User: The target is a tetratricopeptide repeat-containing protein from Alphaproteobacteria.

Target sequence: MRKAADILYLLSTYAIKGQFVEKALIYSQSGHHLFPQDTRLLETYVFSLLLNGNYEKAEEVLKSTDIRSQNLDFLRLRLSMILKKTTEEKTQLARMYLST

Starting nanobody, numbered sequentially along the chain: QVQLVESGGGLVQAGGSLRLSCAASGYNISFYNMGWYRQAPGKERELVAGISADNGSPYYADSVKGRFTISRDNAKNTVYLQMNSLKPEDTAVYYCAASYFFLPFLPYWGQGTQVTVSS

In silico complex, binder last:
């Protein structure tokens, strides 16, 4: 079980590095489906969605998970900026998250 | 494919200034940690300056603090290295590097630009 999650993670990250964005999405989506609690696969899946321009699906996935990580928080803030362009109620949270 | 293209290198006298540019294509650099590395002949490549994706706070090697400034322009998808008070020891090939914020171990590299500082 763990070996399959590690393999799908490696395949998706190398696909991201090589700019094979459709393959990155296939591997990371399958990985997240099979291993829904693996944080690495969720992060990779959300980022692969962004690379493919699937912003609305990325928002759905982020809203549907109770998993928290700094990488997911970064992705939530960046996606919010892409979709909604500057809202005042999100400025406090973005400032806190984007500072050191 | 992500491509990083450096420019702005050249020959300059000691005490002079150069501004290096690194133009990225294909992706929004706001998702990237960006950095400048240099490699002098016979030496290992070393990190000179970096700027993270998530906070913009720059890092500088001790040898360049106060003389070099890294900055980014997300609208132009470009990272800059302003190099002031140049010394002969700054002579090297300068490389731009980029990595996704969560994959720092998989960097992209530019091809490098030569900086030569004469006495």
């Amino acid at each position: 079980m763990r070996k399959a999650a590690d393999i799908l993670y490696l395949l998706s990250t190398y696909a991201i590095k090589g700019q094979f964005v459709e393959k990155a999405l296939i591997y990371s989506q399958s990985g997240h489906h099979l291993f829904p609690q693996d944080t690495r696969l969720l992060e990779t899946y959300v980022f692969s969605l962004l690379l493919n321009g699937n912003y609305e699906k990325a928002e759905e996935v982020l809203k549907s998970t109770d998993i928290r990580s700094q990488n997911l928080d970064f992705l939530r803030l960046r996606l919010s900026m892409i979709l909604k362009k500057t809202t005042e109620e999100k400025t406090q949270l973005a400032r806190m998250y984007l500072s050191t | 494919q992500v491509q990083l293209v450096e420019s702005g290198g050249g020959l300059v006298q000691a005490g002079g200034s150069l501004r290096l540019s690194c133009a990225a294509s294909g992706y929004n650099i706001s998702f990237y940690n960006m950095g400048w590395y240099r490699q002098a002949p016979g030496k290992e490549r070393e990190l000179v300056a970096g700027i993270s994706a998530d906070n913009g706070s720059p890092y500088y090697a001790d040898s360049v603090k106060g003389r070099f400034t890294i900055s980014r322009d997300n609208a132009k998808n470009t990272v800059y290295l302003q190099m002031n008070s140049l010394k002969p020891e700054d002579t090297a090939v300068y490389y731009c590097a980029a990595s996704y914020f969560f994959l720092p171990f998989l960097p992209y590299w530019g091809q490098g630009t030569q900086v030569t500082v004469s006495s």

Every structure and outcome here is a computer prediction rather than a measurement.

Would you expect P107D, in the binder's CDR3, to destabilise the complex? The starting design has no reliable placement, so P107 has no known contacts.

Expert: Yes, the complex is likely destabilised. The placement stays uncertain, so contacts cannot say why.

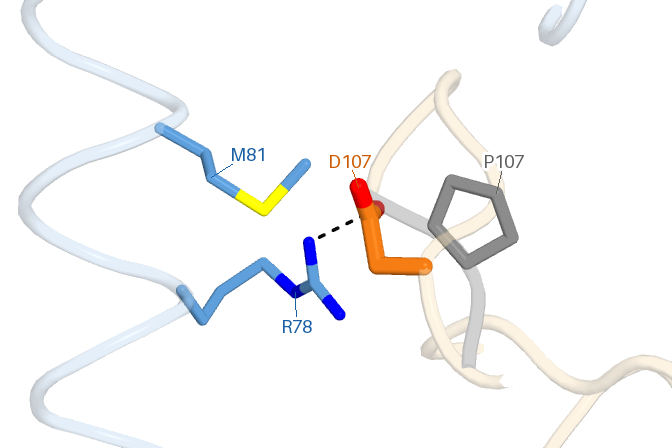
P107D near target R78 and M81, with the old binder laid onto the new pose, the old side chain gray, the new one orange and target residues blue. Here and below, any dashes link polar atoms that lie close in one sampled model; the text follows the consensus of the predictions, so the two can differ.

User: Does P107W, replacing the same proline, lose affinity?

Expert: Yes, affinity is predicted to fall, again without a dependable pose. The starting design remains the running best.

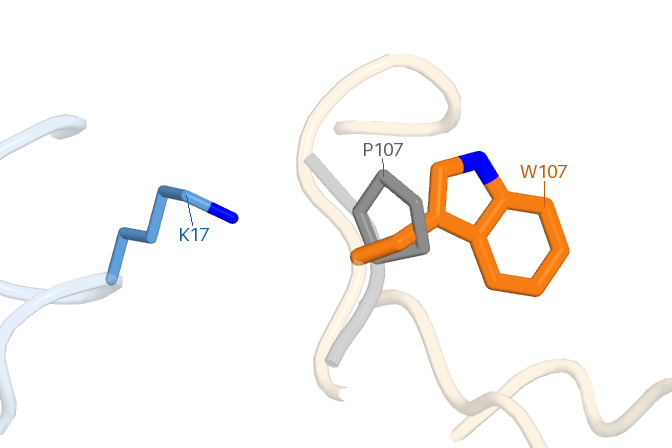
P107W with target K17.

User: With A53Q and N55S in CDR2 and F101L in CDR3, all at positions without known contacts, would the binder hold on more firmly?

Expert: No, less firmly in the prediction. The binder is still not reliably placed, and no single replacement can be blamed.

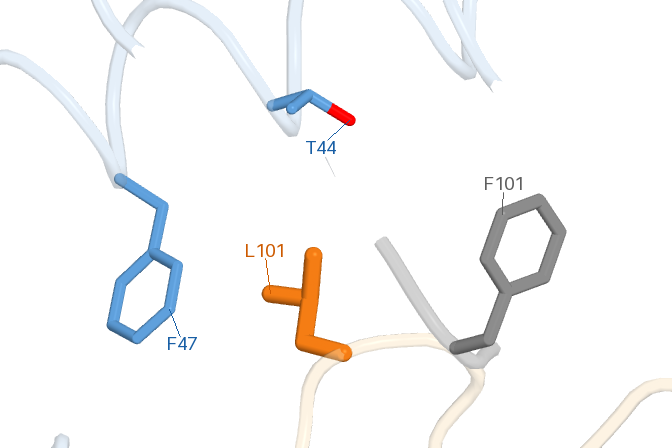
F101L near target T44 and F47, with the old binder laid onto the new pose.

User: How does Y100F in CDR3 affect recognition? The tyrosine has no established partner either.

Expert: Predicted recognition suffers. Removing the hydroxyl leaves the pose unresolved, and the starting design stays.

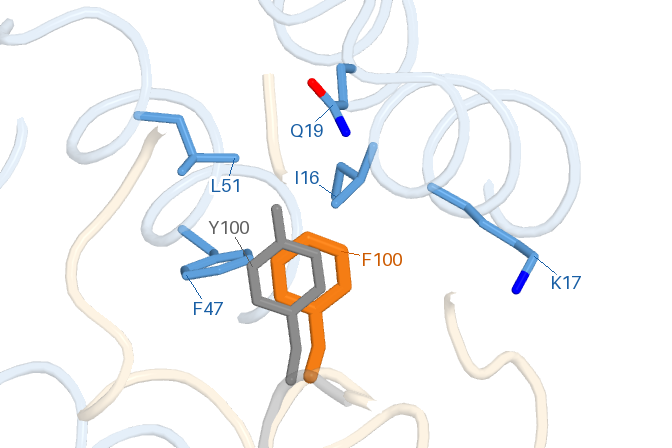
Y100F with target I16, K17, Q19, F47 and L51.

User: Sort M34V in CDR1, D54V in CDR2 and Y100F, made together, into stronger, weaker or no change. None of the old residues has known contacts.

Expert: A much stronger predicted binder, and the new running best. A clear pose appears, with V54 against target F74 and F100 against target I16 and F47, while V34 makes no consistent contact. Trading a charge for valine plausibly suits the aromatic F74. Y100F alone did not help, so at least one other replacement seems necessary, but their shares are unknown.

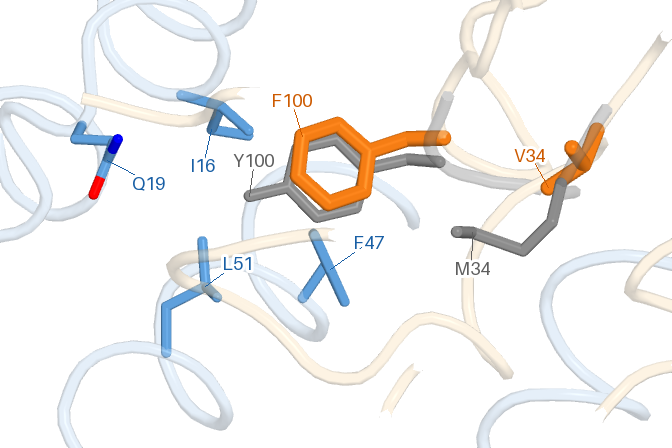
Y100F and M34V, with target I16, Q19, F47 and L51.

User: Does Y32L in CDR1 favour or disfavour binding? Y32 has no consistent contact with the target.

Expert: It favours predicted binding and joins the running best. L32 makes no lasting contact either, and the backbone of binder Q1 loses a hydrogen bond to target Q19. The contacts do not explain the gain.

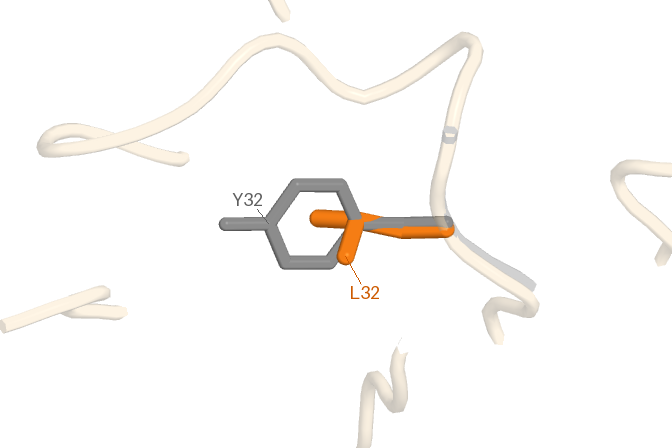
Y32L, with no target residue close enough to draw.

User: Would you expect F102W to destabilise the complex? F102, in CDR3, rests against target E43, T44, F47 and N71.

Expert: Yes, it is likely destabilised considerably. W102 keeps T44, F47 and N71, loses E43 and reaches target Y9 and I16. Binder Y27 shifts from target F47 toward I16 and Q19, and the backbone of binder P107 loses its hydrogen bond to target K17. The larger ring may displace the loops.

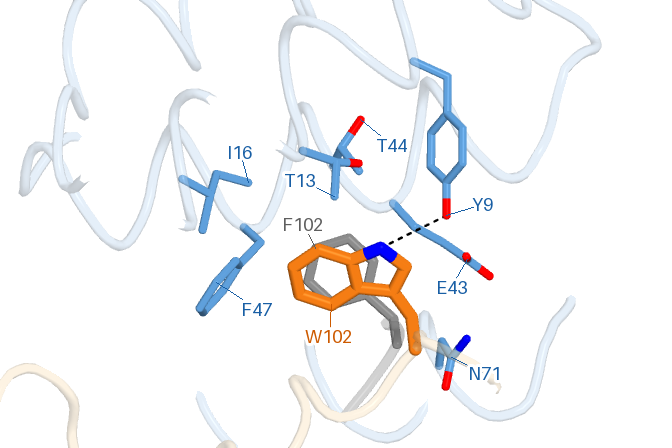
F102W with target Y9, T13, I16, E43, T44, F47 and N71.

User: Does A53I lose affinity? A53, in CDR2, only grazes target F74.

Expert: Yes, predicted affinity drops sharply. I53 sits more fully against F74, and binder F102 gains target I16, while binder Y27 loses target F47. The branched side chain may be too bulky here, though the contacts alone do not show that.

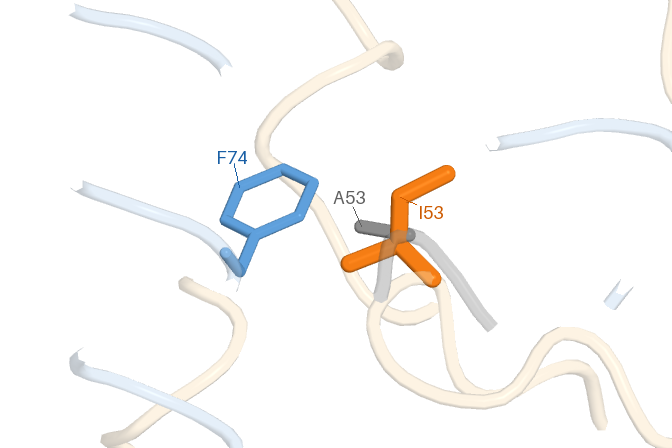
A53I with target F74.

User: With F31D, L103Y and Y108L, would the binder hold on more firmly? In CDR1, F31 touches target F47, F74 and R78. In CDR3, L103 touches target Y9 and T13, and Y108 lies against target K17 and hydrogen-bonds to its backbone.

Expert: No, far less firmly in the prediction, and the pose becomes unreliable. Aspartate would put a charge against two aromatic rings, tyrosine needs more room, and leucine cannot make that hydrogen bond. Any of these could contribute.

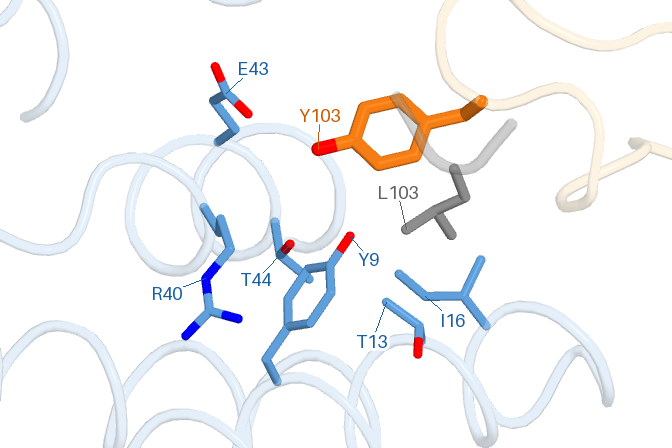
L103Y with target Y9, T13, I16, R40, E43 and T44.

User: How does F102Q affect recognition? It replaces the ring touching target E43, T44, F47 and N71.

Expert: Predicted recognition suffers badly, and no dependable placement remains. Since both polar glutamine and larger tryptophan fare poorly, this spot probably wants a nonpolar group of phenylalanine's size.

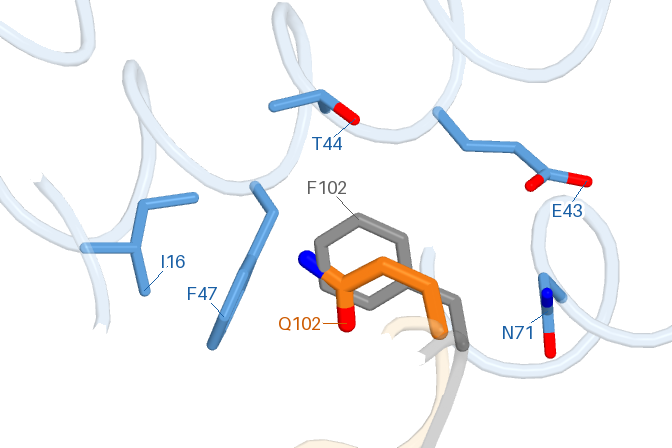
F102Q with target I16, E43, T44, F47 and N71.

User: Is F101L on its own stronger, weaker or unchanged? F101 nestles among target F47, N71, F74 and L75.

Expert: Much weaker in the prediction, with the pose now uncertain. Leucine is still hydrophobic, so the size and flat face of the ring probably matter next to the two target phenylalanines.

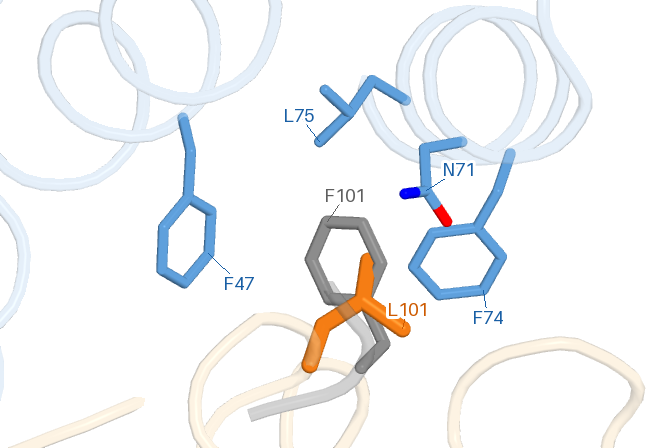
F101L with target F47, N71, F74 and L75.

User: Does Y108R favour or disfavour binding? Y108 lies along target K17 and hydrogen-bonds to its backbone.

Expert: It strongly disfavours predicted binding. R108 finds no stable partner. Binder Y27 loses target F47, L106 loses target T13, and F102 trades target E43 for I16. Like the earlier leucine, arginine lacks the tyrosine's ring and hydroxyl, and the nearby lysine may also repel it.

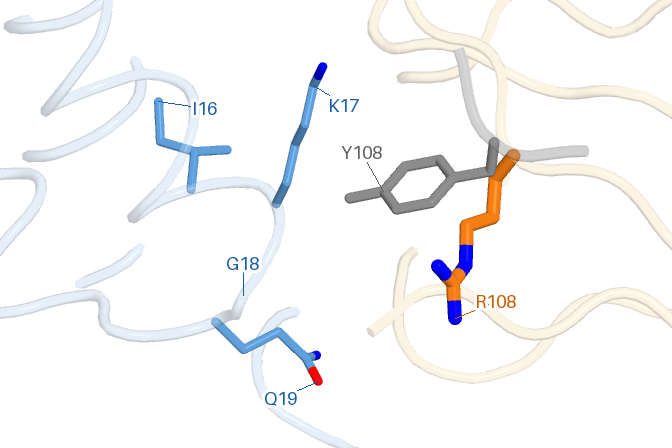
Y108R with target I16, K17, G18 and Q19.

User: Would you expect N28S in CDR1 to destabilise the complex? N28 just brushes target R78.

Expert: No, the complex is likely stabilised, and this design becomes the running best. S28 lightly touches target Y97. Binder V2 gains target Q19, and binder Y27 leaves target F47 to lie against I16 and hydrogen-bond to its backbone. The smaller serine may let CDR1 settle better, though Y27 shifted similarly with F102W, so that shift alone is no explanation.

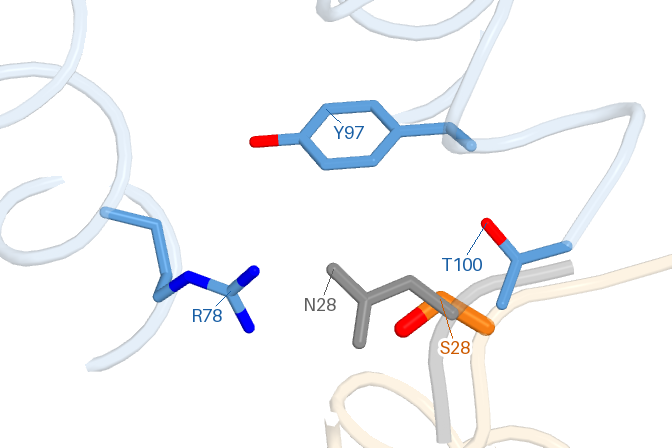
N28S with target R78, Y97 and T100.

User: Does a design with V54E, F102W and P107D lose affinity? V54 touches target Q70 and F74, F102 touches target E43, T44, F47 and N71, and the backbone of P107 hydrogen-bonds to target K17.

Expert: Yes, predicted affinity falls steeply, and the binder cannot be placed reliably. F102W and P107D each hurt earlier designs, and V54E restores an acid near F74. Their effects cannot be separated here.

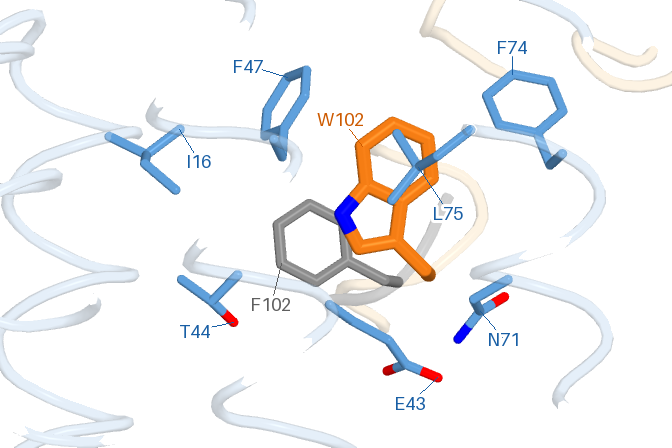
F102W with target I16, E43, T44, F47, N71, F74 and L75.

User: With S99R in CDR3, would the binder hold on more firmly? Binder S99 has no regular contact with the target.

Expert: Yes, more firmly in the prediction, so S99R enters the running best. R99 has no regular contact either, but binder F105 gains target L10 and L106 gains target K17, while F102 loses target E43. The benefit may be indirect, through the shape of CDR3.

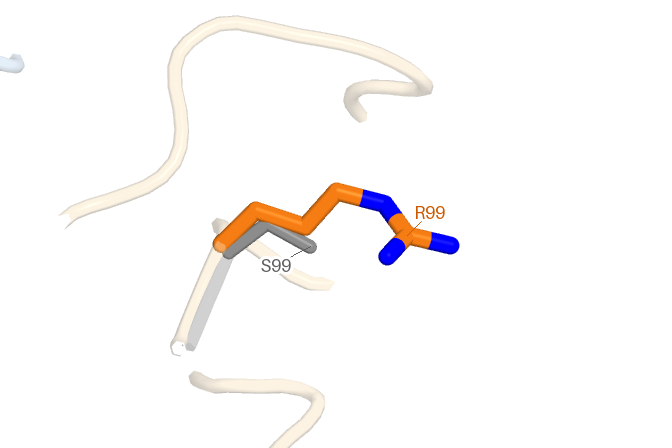
S99R, with no target residue close enough to draw.

User: How does P58T in CDR2 affect recognition? P58 makes no lasting contact with the target.

Expert: Predicted recognition looks essentially the same. T58 also stays clear of the interface, which probably explains why. The running best keeps P58.

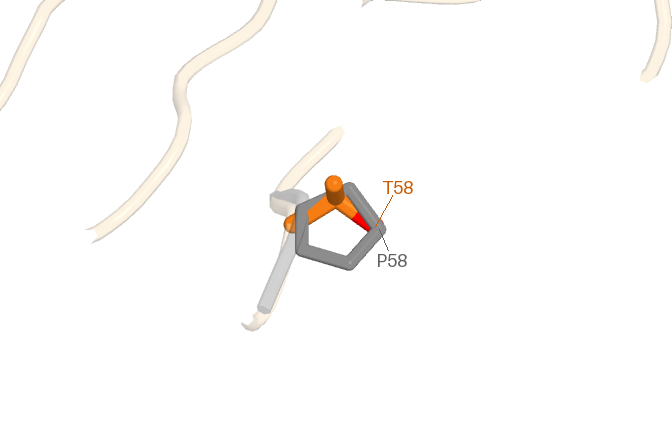
P58T, with no target residue close enough to draw.

User: Which design is best overall, and what does this target want?

Expert: The best carries N28S, Y32L, M34V, D54V, S99R and Y100F. It is predicted to bind far better than the start, with a confidently modelled interface.

Its sequence is: QVQLVESGGGLVQAGGSLRLSCAASGYSISFLNVGWYRQAPGKERELVAGISAVNGSPYYADSVKGRFTISRDNAKNTVYLQMNSLKPEDTAVYYCAARFFFLPFLPYWGQGTQVTVSS

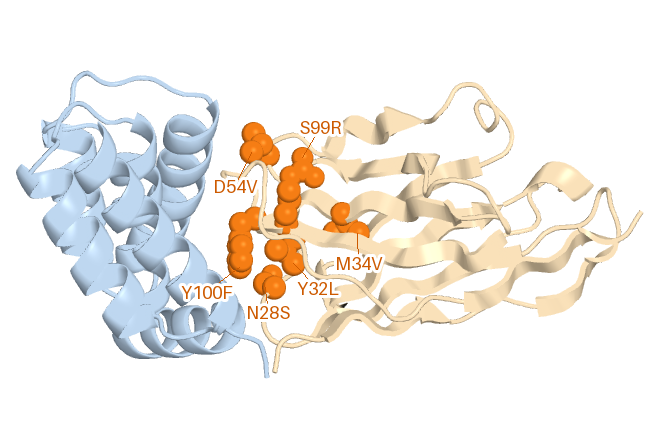
The final complex, with the target pale blue, the binder pale orange and side chains that differ from the start as orange spheres.

The predictions favour an aromatic cluster on the target's helices. Binder F31, F100, F101 and F102 all meet target F47, while F31, F101 and V54 cover target F74. The clearest preferences are for phenylalanine at 101 and 102 and tyrosine at 108, which engages target K17. Hydrophobic L103, F105 and L106 together cover target Y9, L10, T13 and Y14.

Hydrogen bonds add further anchors: binder Y27 to the backbone of target I16, S28 to Y97 through both backbones, S30 to R78, and the backbones of Q1 and G26 to Q19 and of P107 to K17. Leucine at binder position 32 and arginine at 99 are favoured without direct contact.

The predictions argue against extra bulk at 53 or 102, a polar side chain at 102, leucine at 101, arginine at 108 and replacing P107 with aspartate or tryptophan. Acids at 31 and 54 also look unfavourable, although those positions were only changed alongside others.